# Side-chain changes in a minibinder for a colicin D immunity protein domain

A phenylalanine projects from a helix of the target, a colicin D immunity protein domain-containing protein from Actinomycetes, offering a nonpolar ring amid a run of acidic side chains. A 94-residue minibinder is modelled across this surface. All structures and outcomes described here are computational predictions, and none has been measured in an experiment.

Target sequence: MRDADDYGELIERFVDGGIDAGQFEQRYLDLMKNDETLHPEDVFAVLDELFSEVDEYFVSPEASVAERRDRDEALRERAAAALVRLRRLGVLE

Starting binder sequence: SKNLSKADKEKLAKKLRRKQFEEIRKEYKAEMEEVVAFLKKEGLSEERIKEVTQAILKGFQKLTKELRGGEIDYETLKKNLKKIIKEEVEKGLQ

Here is the predicted structure of the unmutated complex.
């Protein structure tokens, strides 16, 4: 199943550290905004739940390096969990 | 709150949006469970029920994207979801 391949590639890039949280946030929001695929209900639930985490992501300009790292790592953990779920659903290569 | 910073206001707004997204998903799940139960009671085949629920899911995914993109608000999404459900259930019963 290939209907979530673009998501899998993006999420994996963030999880592996190839892009930062801000880049991930912008690209994920753009990907969902432009997505015209009708996903199976369980696939959509994963993508939509991750969207909520991405949309809520916020790091104050005054945040310490440690606070920013903690927030970014929390988002990375959520993204990794979504990736596992998508793989279990058989929608990634 | 007399001294909310700009950052605090943005954080609060994002939390409120998160709650709206969670409520929409919860409401959609509850409504779909009711739709499936209703259609089974009416004697529709699993294949027919899937056709109805897939059409509703398509509408819901579109409404969700519109909400997240700011094209509609939360109340408009709820109204349009109910309309889509009603229309697709009626078609399924035809």
């Amino acid at each position: 199943m290939r209907d979530a391949d673009d998501y899998g590639e993006l999420i994996e890039r963030f999880v592996d550290g190839g892009i930062d949280a801000g880049q991930f946030e912008q690209r994920y929001l753009d990907l969902m905004k432009n997505d015209e695929t009708l996903h199976p209900e369980d696939v959509f639930a994963v993508l939509d739940e991750l969207f909520s985490e991405v949309d809520e992501y916020f790091v104050s300009p005054e945040a310490s390096v440690a606070e920013r790292r903690d927030r970014d790592e929390a988002l990375r953990e959520r993204a990794a969990a979504a990736l596992v779920r998508l793989r279990r659903l058989g929608v990634l290569e | 709150s007399k001294n909310l910073s700009k950052a605090d206001k943005e954080k609060l707004a994002k939390k409120l949006r998160r709650k709206q997204f969670e409520e929409i998903r919860k409401e959609y799940k509850a409504e779909m469970e009711e739709v499936v139960a209703f259609l089974k009671k009416e004697g529709l085949s699993e294949e027919r029920i899937k056709e109805v629920t897939q059409a509703i899911l398509k509408g819901f995914q579109k409404l969700t994207k519109e909400l997240r993109g700011g094209e509609i608000d939360y109340e408009t999404l709820k109204k349009n979801l109910k309309k889509i459900i009603k229309e697709e259930v009626e078609k399924g019963l035809q």

The ring belongs to target Phe44, which meets Phe60, Gln61 and Thr64 on the binder's second helix. The binder's first helix presents arginines to target Asp48, Glu53, Asp55 and Glu56. Every mutation is made in the binder, and each variant is compared with the current lead, initially the starting design.

## Lys14Leu/Arg25Lys

With Lys14Leu/Arg25Lys, predicted affinity falls sharply. On the lead's first helix, Lys14 hydrogen-bonds to the backbone of target Asp55, while Arg25 forms a salt bridge with target Asp48 and a hydrogen bond with target Ser52. Leucine's side chain cannot donate a hydrogen bond, and lysine lacks arginine's broad bonding surface. Either could matter, but the variant cannot be placed reliably on the target.

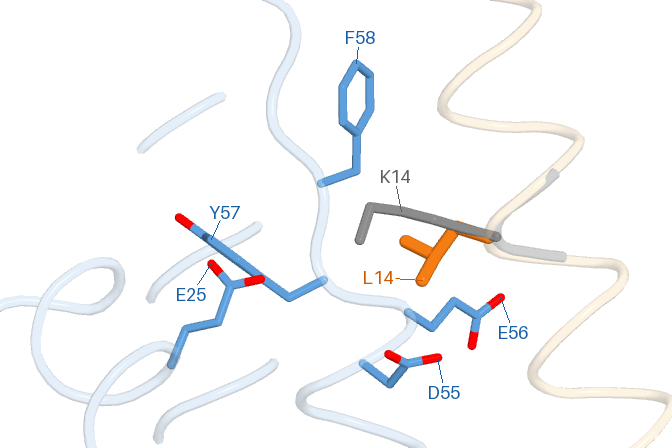
Lys14Leu is shown near target Asp55, Glu56 and Phe58, with the variant laid onto the earlier pose, the old side chain gray, the new one orange and target residues blue. Dashes in these pictures mark polar contacts in a single prediction; the description keeps to bonds found in a majority of the models.

## Lys14Gly/Arg25Asp

Predicted affinity is lower for Lys14Gly/Arg25Asp. Glycine removes the side chain that reaches target Asp55 and tends to loosen helices, while aspartate would bring a negative charge toward target Asp48. These are chemical inferences, since the variant's binding geometry is uncertain.

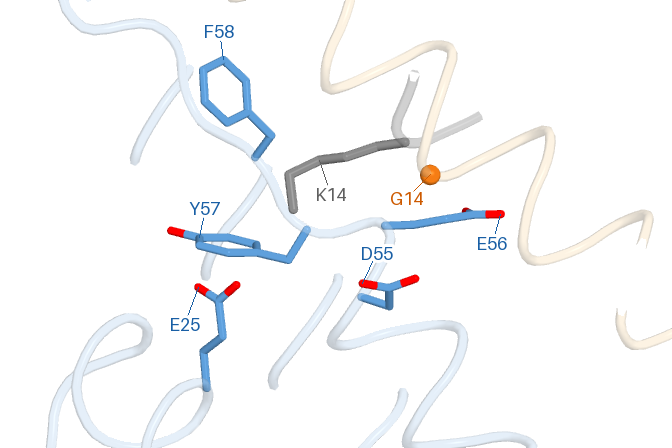
Lys14Gly appears beside target Asp55, Glu56 and Phe58.

## Arg18Trp/Gln61Phe

Arg18Trp/Gln61Phe is predicted to destabilize the complex severely. In the lead, Arg18 pairs with target Glu53 and Glu56, and Gln61 hydrogen-bonds to the backbone of target His39 in a loop. The aromatic replacements probably forfeit these polar interactions, although no dependable pose shows what they do instead.

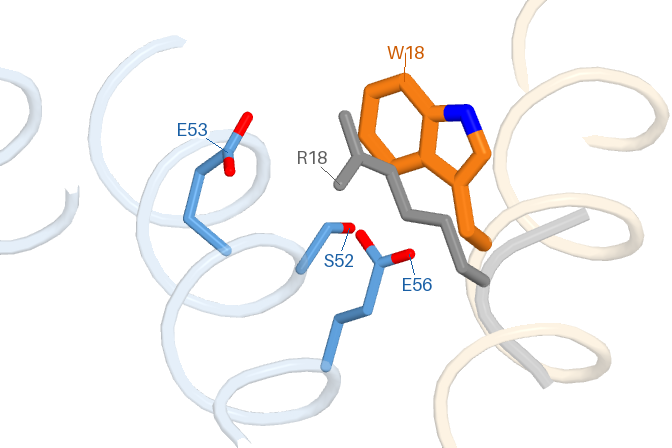
Arg18Trp is drawn with target Ser52, Glu53 and Glu56, the variant overlaid on the earlier pose.

## Lys11Met/Gly69Phe

Predicted affinity rises sharply with Lys11Met/Gly69Phe. Gly69, at the end of the binder's second helix, has no lasting contact, whereas Phe69 lies against target Met32, Lys33 and Phe51, plausibly burying nonpolar surface. Met11 removes a positive charge near target Arg71, and binder positions 7, 10 and 11 all lose contact with target Phe58. This comparison cannot divide the credit. Both mutations enter the current lead.

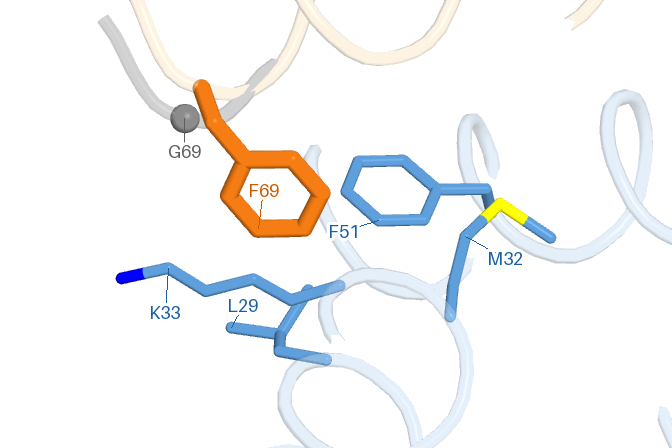
Gly69Phe is shown among target Leu29, Met32, Lys33 and Phe51.

## Phe69Val

The single mutation Phe69Val lowers predicted affinity. Valine still touches target Lys33 but no longer reaches target Met32 or Phe51, and renewed contact of binder Ala7 and Glu10 with target Phe58 does not compensate. Because only position 69 changes, the ring itself appears to contribute, probably by spanning this patch.

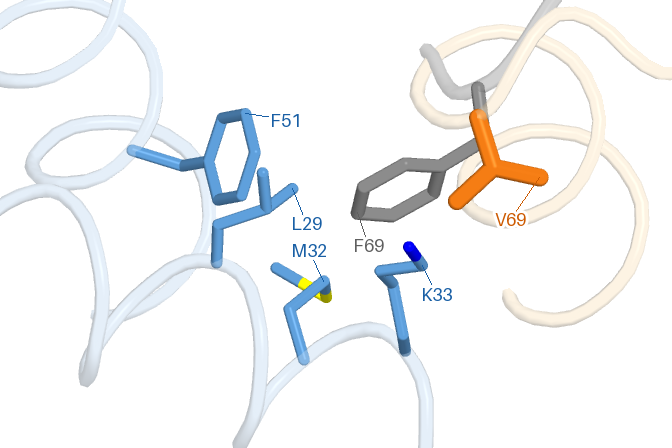
Phe69Val appears with target Leu29, Met32, Lys33 and Phe51.

## Arg17Met/Phe69Leu

For Arg17Met/Phe69Leu, predicted affinity is much lower. The salt bridge from binder Arg17 to target Asp55 disappears, and methionine finds no regular partner. Leu69, like valine, retains only target Lys33, suggesting that hydrophobicity needs the appropriate shape here. Both losses may contribute to the large drop.

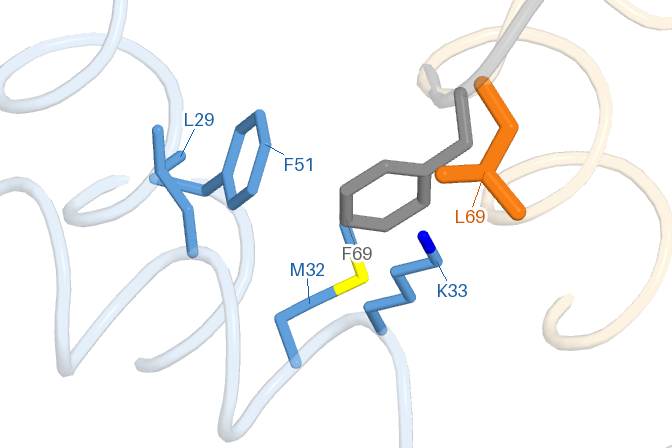
Phe69Leu is drawn beside target Leu29, Met32, Lys33 and Phe51.

## Thr64Val

Thr64Val is predicted to stabilize the complex. Before and after, this second-helix position rests on target Phe44. Valine has nearly the shape of threonine, with a methyl in place of the hydroxyl, so the likely benefit is a better chemical match to the nonpolar ring. Val64 joins the current lead.

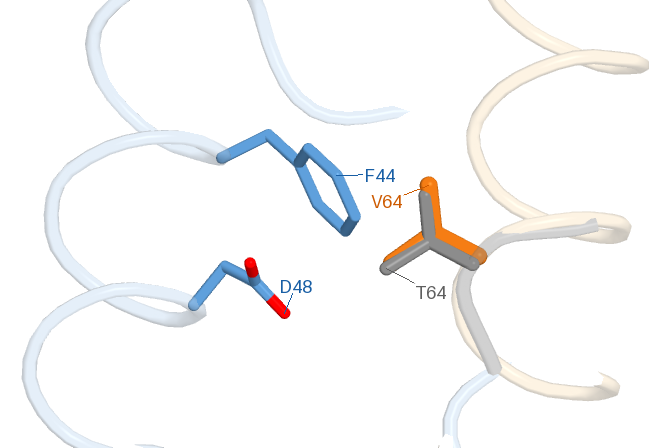
Thr64Val is shown next to target Phe44 and Asp48.

## Ala7Trp/Phe69Ile

Predicted affinity falls with Ala7Trp/Phe69Ile. Early in the binder's first helix, Trp7 reaches target Phe58 and Pro61, where alanine has no persistent contact. Ile69, however, keeps target Lys33 while losing target Phe51, and binder Arg18 and Arg25 give up some packing. The added peripheral contact seems insufficient to offset these losses.

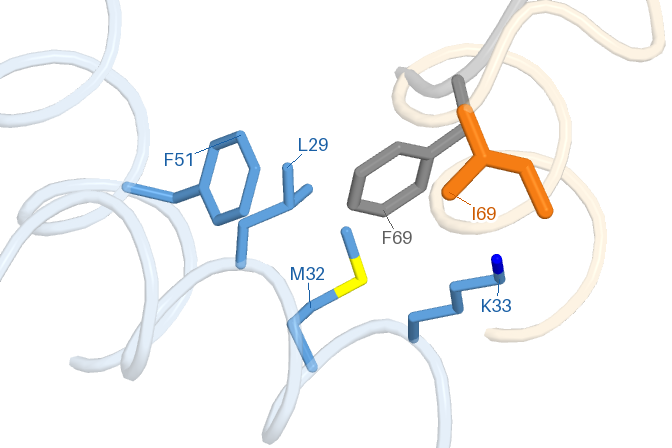
Phe69Ile appears among target Leu29, Met32, Lys33 and Phe51.

## Gln54Met/Arg68Tyr

The Gln54Met/Arg68Tyr variant has lower predicted affinity. Binder position 54 touches target Leu38 with either side chain. Farther along the second helix, Tyr68 keeps contact with target Phe51, adds target Met32 and hydrogen-bonds to target Asp48, but lacks arginine's salt bridge to that aspartate and its hydrogen bond to target Ser52. Losing the charge is a plausible cause, though it is not tested alone.

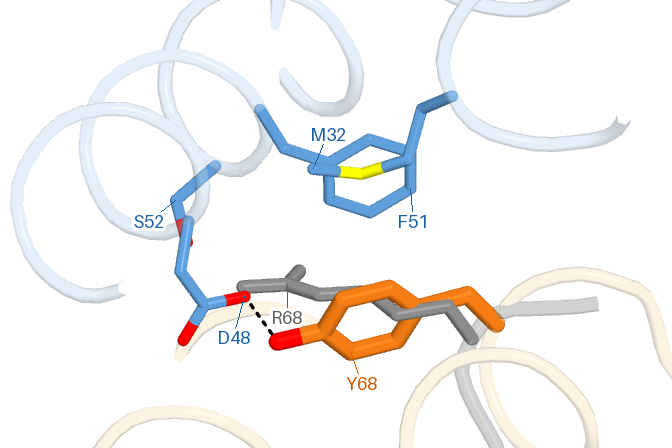
Arg68Tyr is drawn with target Met32, Asp48, Phe51 and Ser52.

## Leu57Phe/Lys65Arg

Leu57Phe/Lys65Arg brings a large fall in predicted affinity. Binder Phe57 stays against target Leu38 and Glu41 but trades target Pro40 for Phe44. Binder Arg65 keeps the hydrogen bond to the backbone of target Asp35 and loses target Lys33. Elsewhere, binder Gln61 gains loop contacts as Arg18 and Arg25 shed packing, suggesting that the bulkier pair alters how the helices sit.

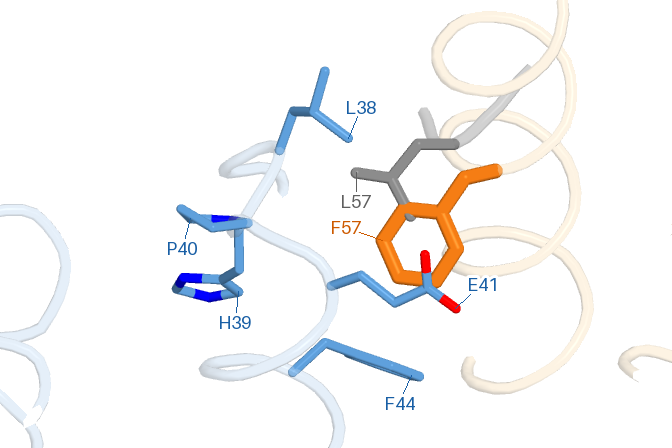
Leu57Phe is shown near target Leu38, Pro40, Glu41 and Phe44.

## Phe21Ala/Phe60Tyr

Predicted affinity is higher with Phe21Ala/Phe60Tyr. The local contacts do not explain why: binder position 21 only grazes target Asp48, and position 60 meets target Phe44, in both designs.

The first helix does change partners. Binder Lys14 gains a salt bridge to target Asp55 as Arg17 loses its own. Target Glu56 exchanges packing with binder Lys14 for Met11 and pairs with binder Lys15, while binder Arg25 stops resting on target Asp48. Removing the ring at position 21 may let the helix settle differently, but neither mutation is isolated. Both are carried forward.

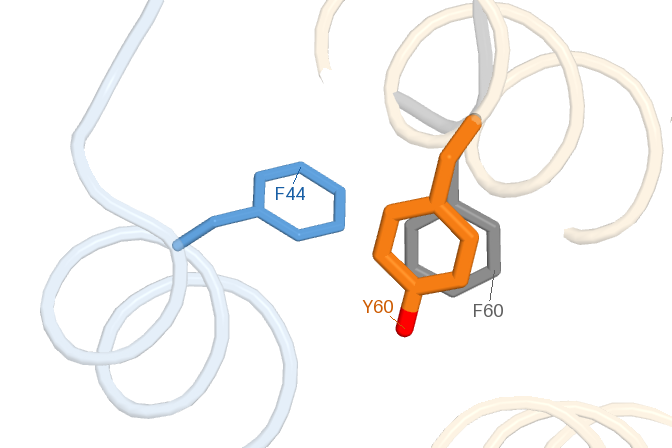
Phe60Tyr appears beside target Phe44.

## Lys14Glu/Phe69Pro

Lys14Glu/Phe69Pro is predicted to destabilize the complex greatly. Binder Glu14 loses lysine's bonds to target Asp55 and sits near the like charge of target Glu56, whose salt bridge with binder Lys15 also disappears. Pro69 merely brushes target Lys33 and Asp55, leaving target Met32 and Phe51 without the ring. Repulsion, lost packing and proline's poor fit in helices could all contribute.

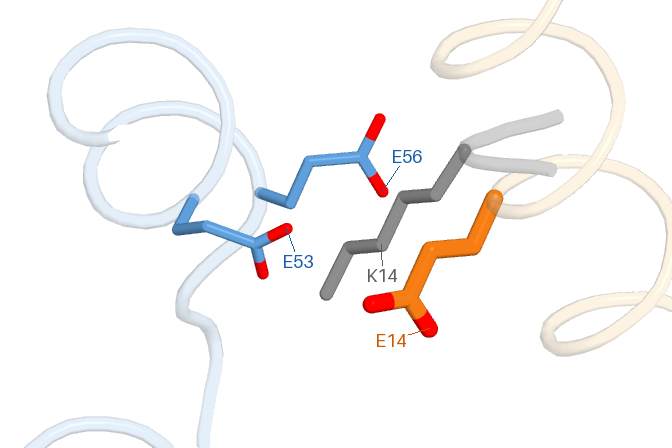
Lys14Glu is shown with target Glu53 and Glu56, the old binder laid onto the new pose.

## Gln54Leu/Glu71Phe

Predicted affinity is essentially unchanged by Gln54Leu/Glu71Phe. Binder Leu54 meets target Leu38 as glutamine does. In a binder loop, Phe71 leans on target Lys33, which glutamate hardly reaches. Extra nonpolar surface at these edges seems to offer no net benefit, and neither mutation is kept.

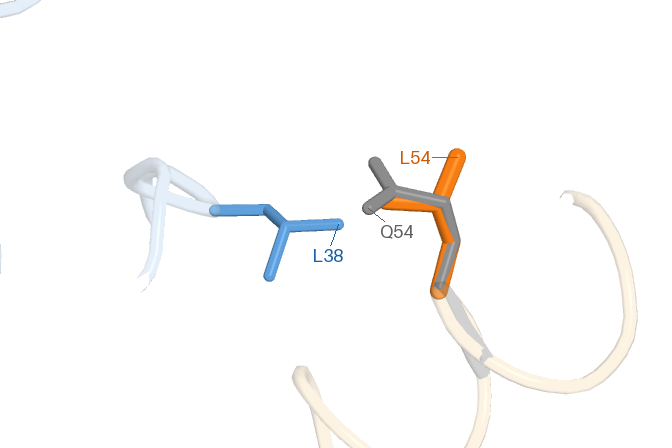
Gln54Leu is drawn next to target Leu38.

## Lys65Tyr

With Lys65Tyr, predicted affinity falls. In the current lead, Lys65 hydrogen-bonds to the backbone of target Met32 and Asp35 while lying against target Phe44. Tyrosine contacts all of these residues and hydrogen-bonds to Asp35, so the contacts alone give no clear explanation. Its rigid ring may be awkward to accommodate beside the target loop.

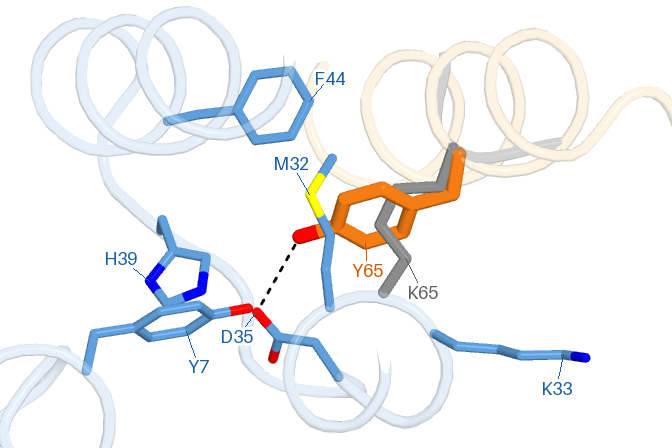
Lys65Tyr appears among target Met32, Lys33, Asp35 and Phe44.

## Gln54Val

Gln54Val leaves predicted affinity about level. The shorter valine scarcely reaches target Leu38, against which glutamine rests. Together with the leucine variant, this suggests that the contact from binder position 54 contributes little. The current lead keeps Gln54.

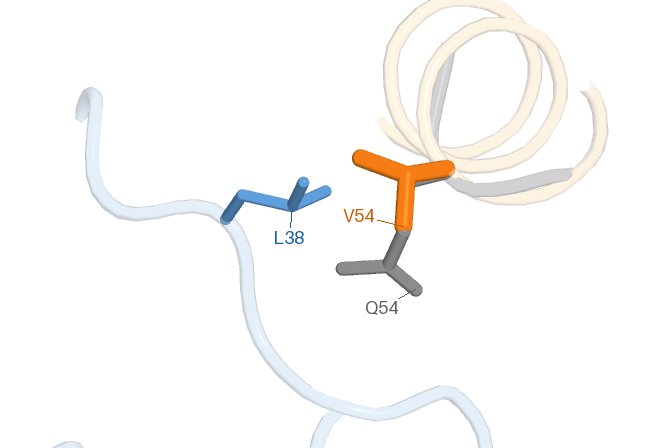
Gln54Val is shown beside target Leu38.

## Lys65Val

Predicted affinity holds roughly steady with Lys65Val. Valine gives up the hydrogen bonds to the target backbone but nestles against target Met32 and Phe44, and binder Phe69 gains contact with target Leu29. Packing can apparently replace those bonds, so tyrosine's penalty more likely reflects size or shape than a missing amine. The mutation is not carried forward.

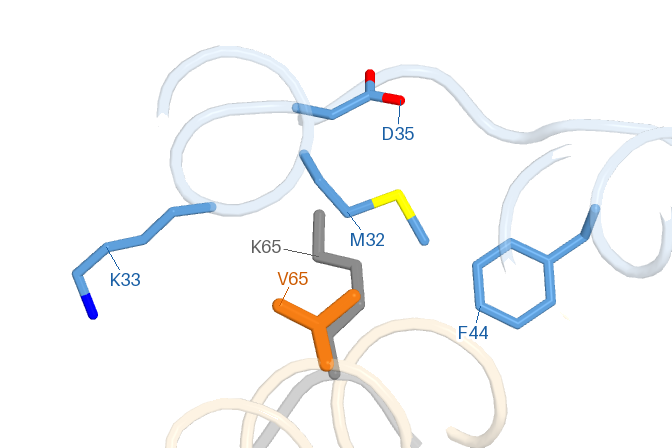
Lys65Val is drawn with target Met32, Lys33, Asp35 and Phe44.

## Lys11Met/Phe21Ala/Phe60Tyr/Thr64Val/Gly69Phe

The best design overall combines these five mutations, and its predicted affinity is much higher than that of the starting binder. Its interface is modelled with confidence.

Final binder sequence: SKNLSKADKEMLAKKLRRKQAEEIRKEYKAEMEEVVAFLKKEGLSEERIKEVTQAILKGYQKLVKELRFGEIDYETLKKNLKKIIKEEVEKGLQ

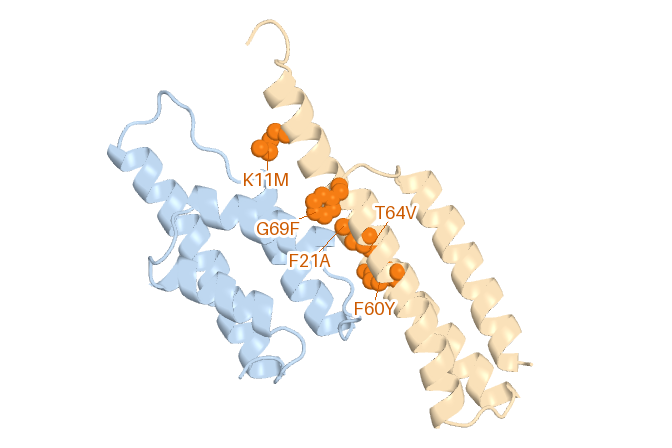
The whole final complex shows the target in pale blue and the binder in pale orange, with side chains that differ from the start as orange spheres.

## What this target wants from a binder

The predictions favor a second helix that covers the target's nonpolar surface. The clearest evidence, from single mutations, supports phenylalanine at binder position 69, against target Met32, Lys33 and Phe51, and valine at position 64, against target Phe44. Binder Leu57, Tyr60 and Gln61 complete this face, and a small residue at position 21 is compatible with it, although these positions change only in paired mutations.

Along the acidic helix, the favored designs retain positive side chains: binder Lys14 for target Asp55, Lys15 and Arg18 for target Glu56, Arg18 also for target Glu53, and Arg68 for target Asp48. Binder position 54 is tolerant, and position 65 accepts lysine or compact valine.

The predictions disfavor tyrosine at binder position 65 and every variant carrying an aliphatic residue or proline at 69. With less certainty about individual causes, they also argue against placing acidic residues opposite the target's carboxylates, or trading salt-bridging arginines for neutral bulk.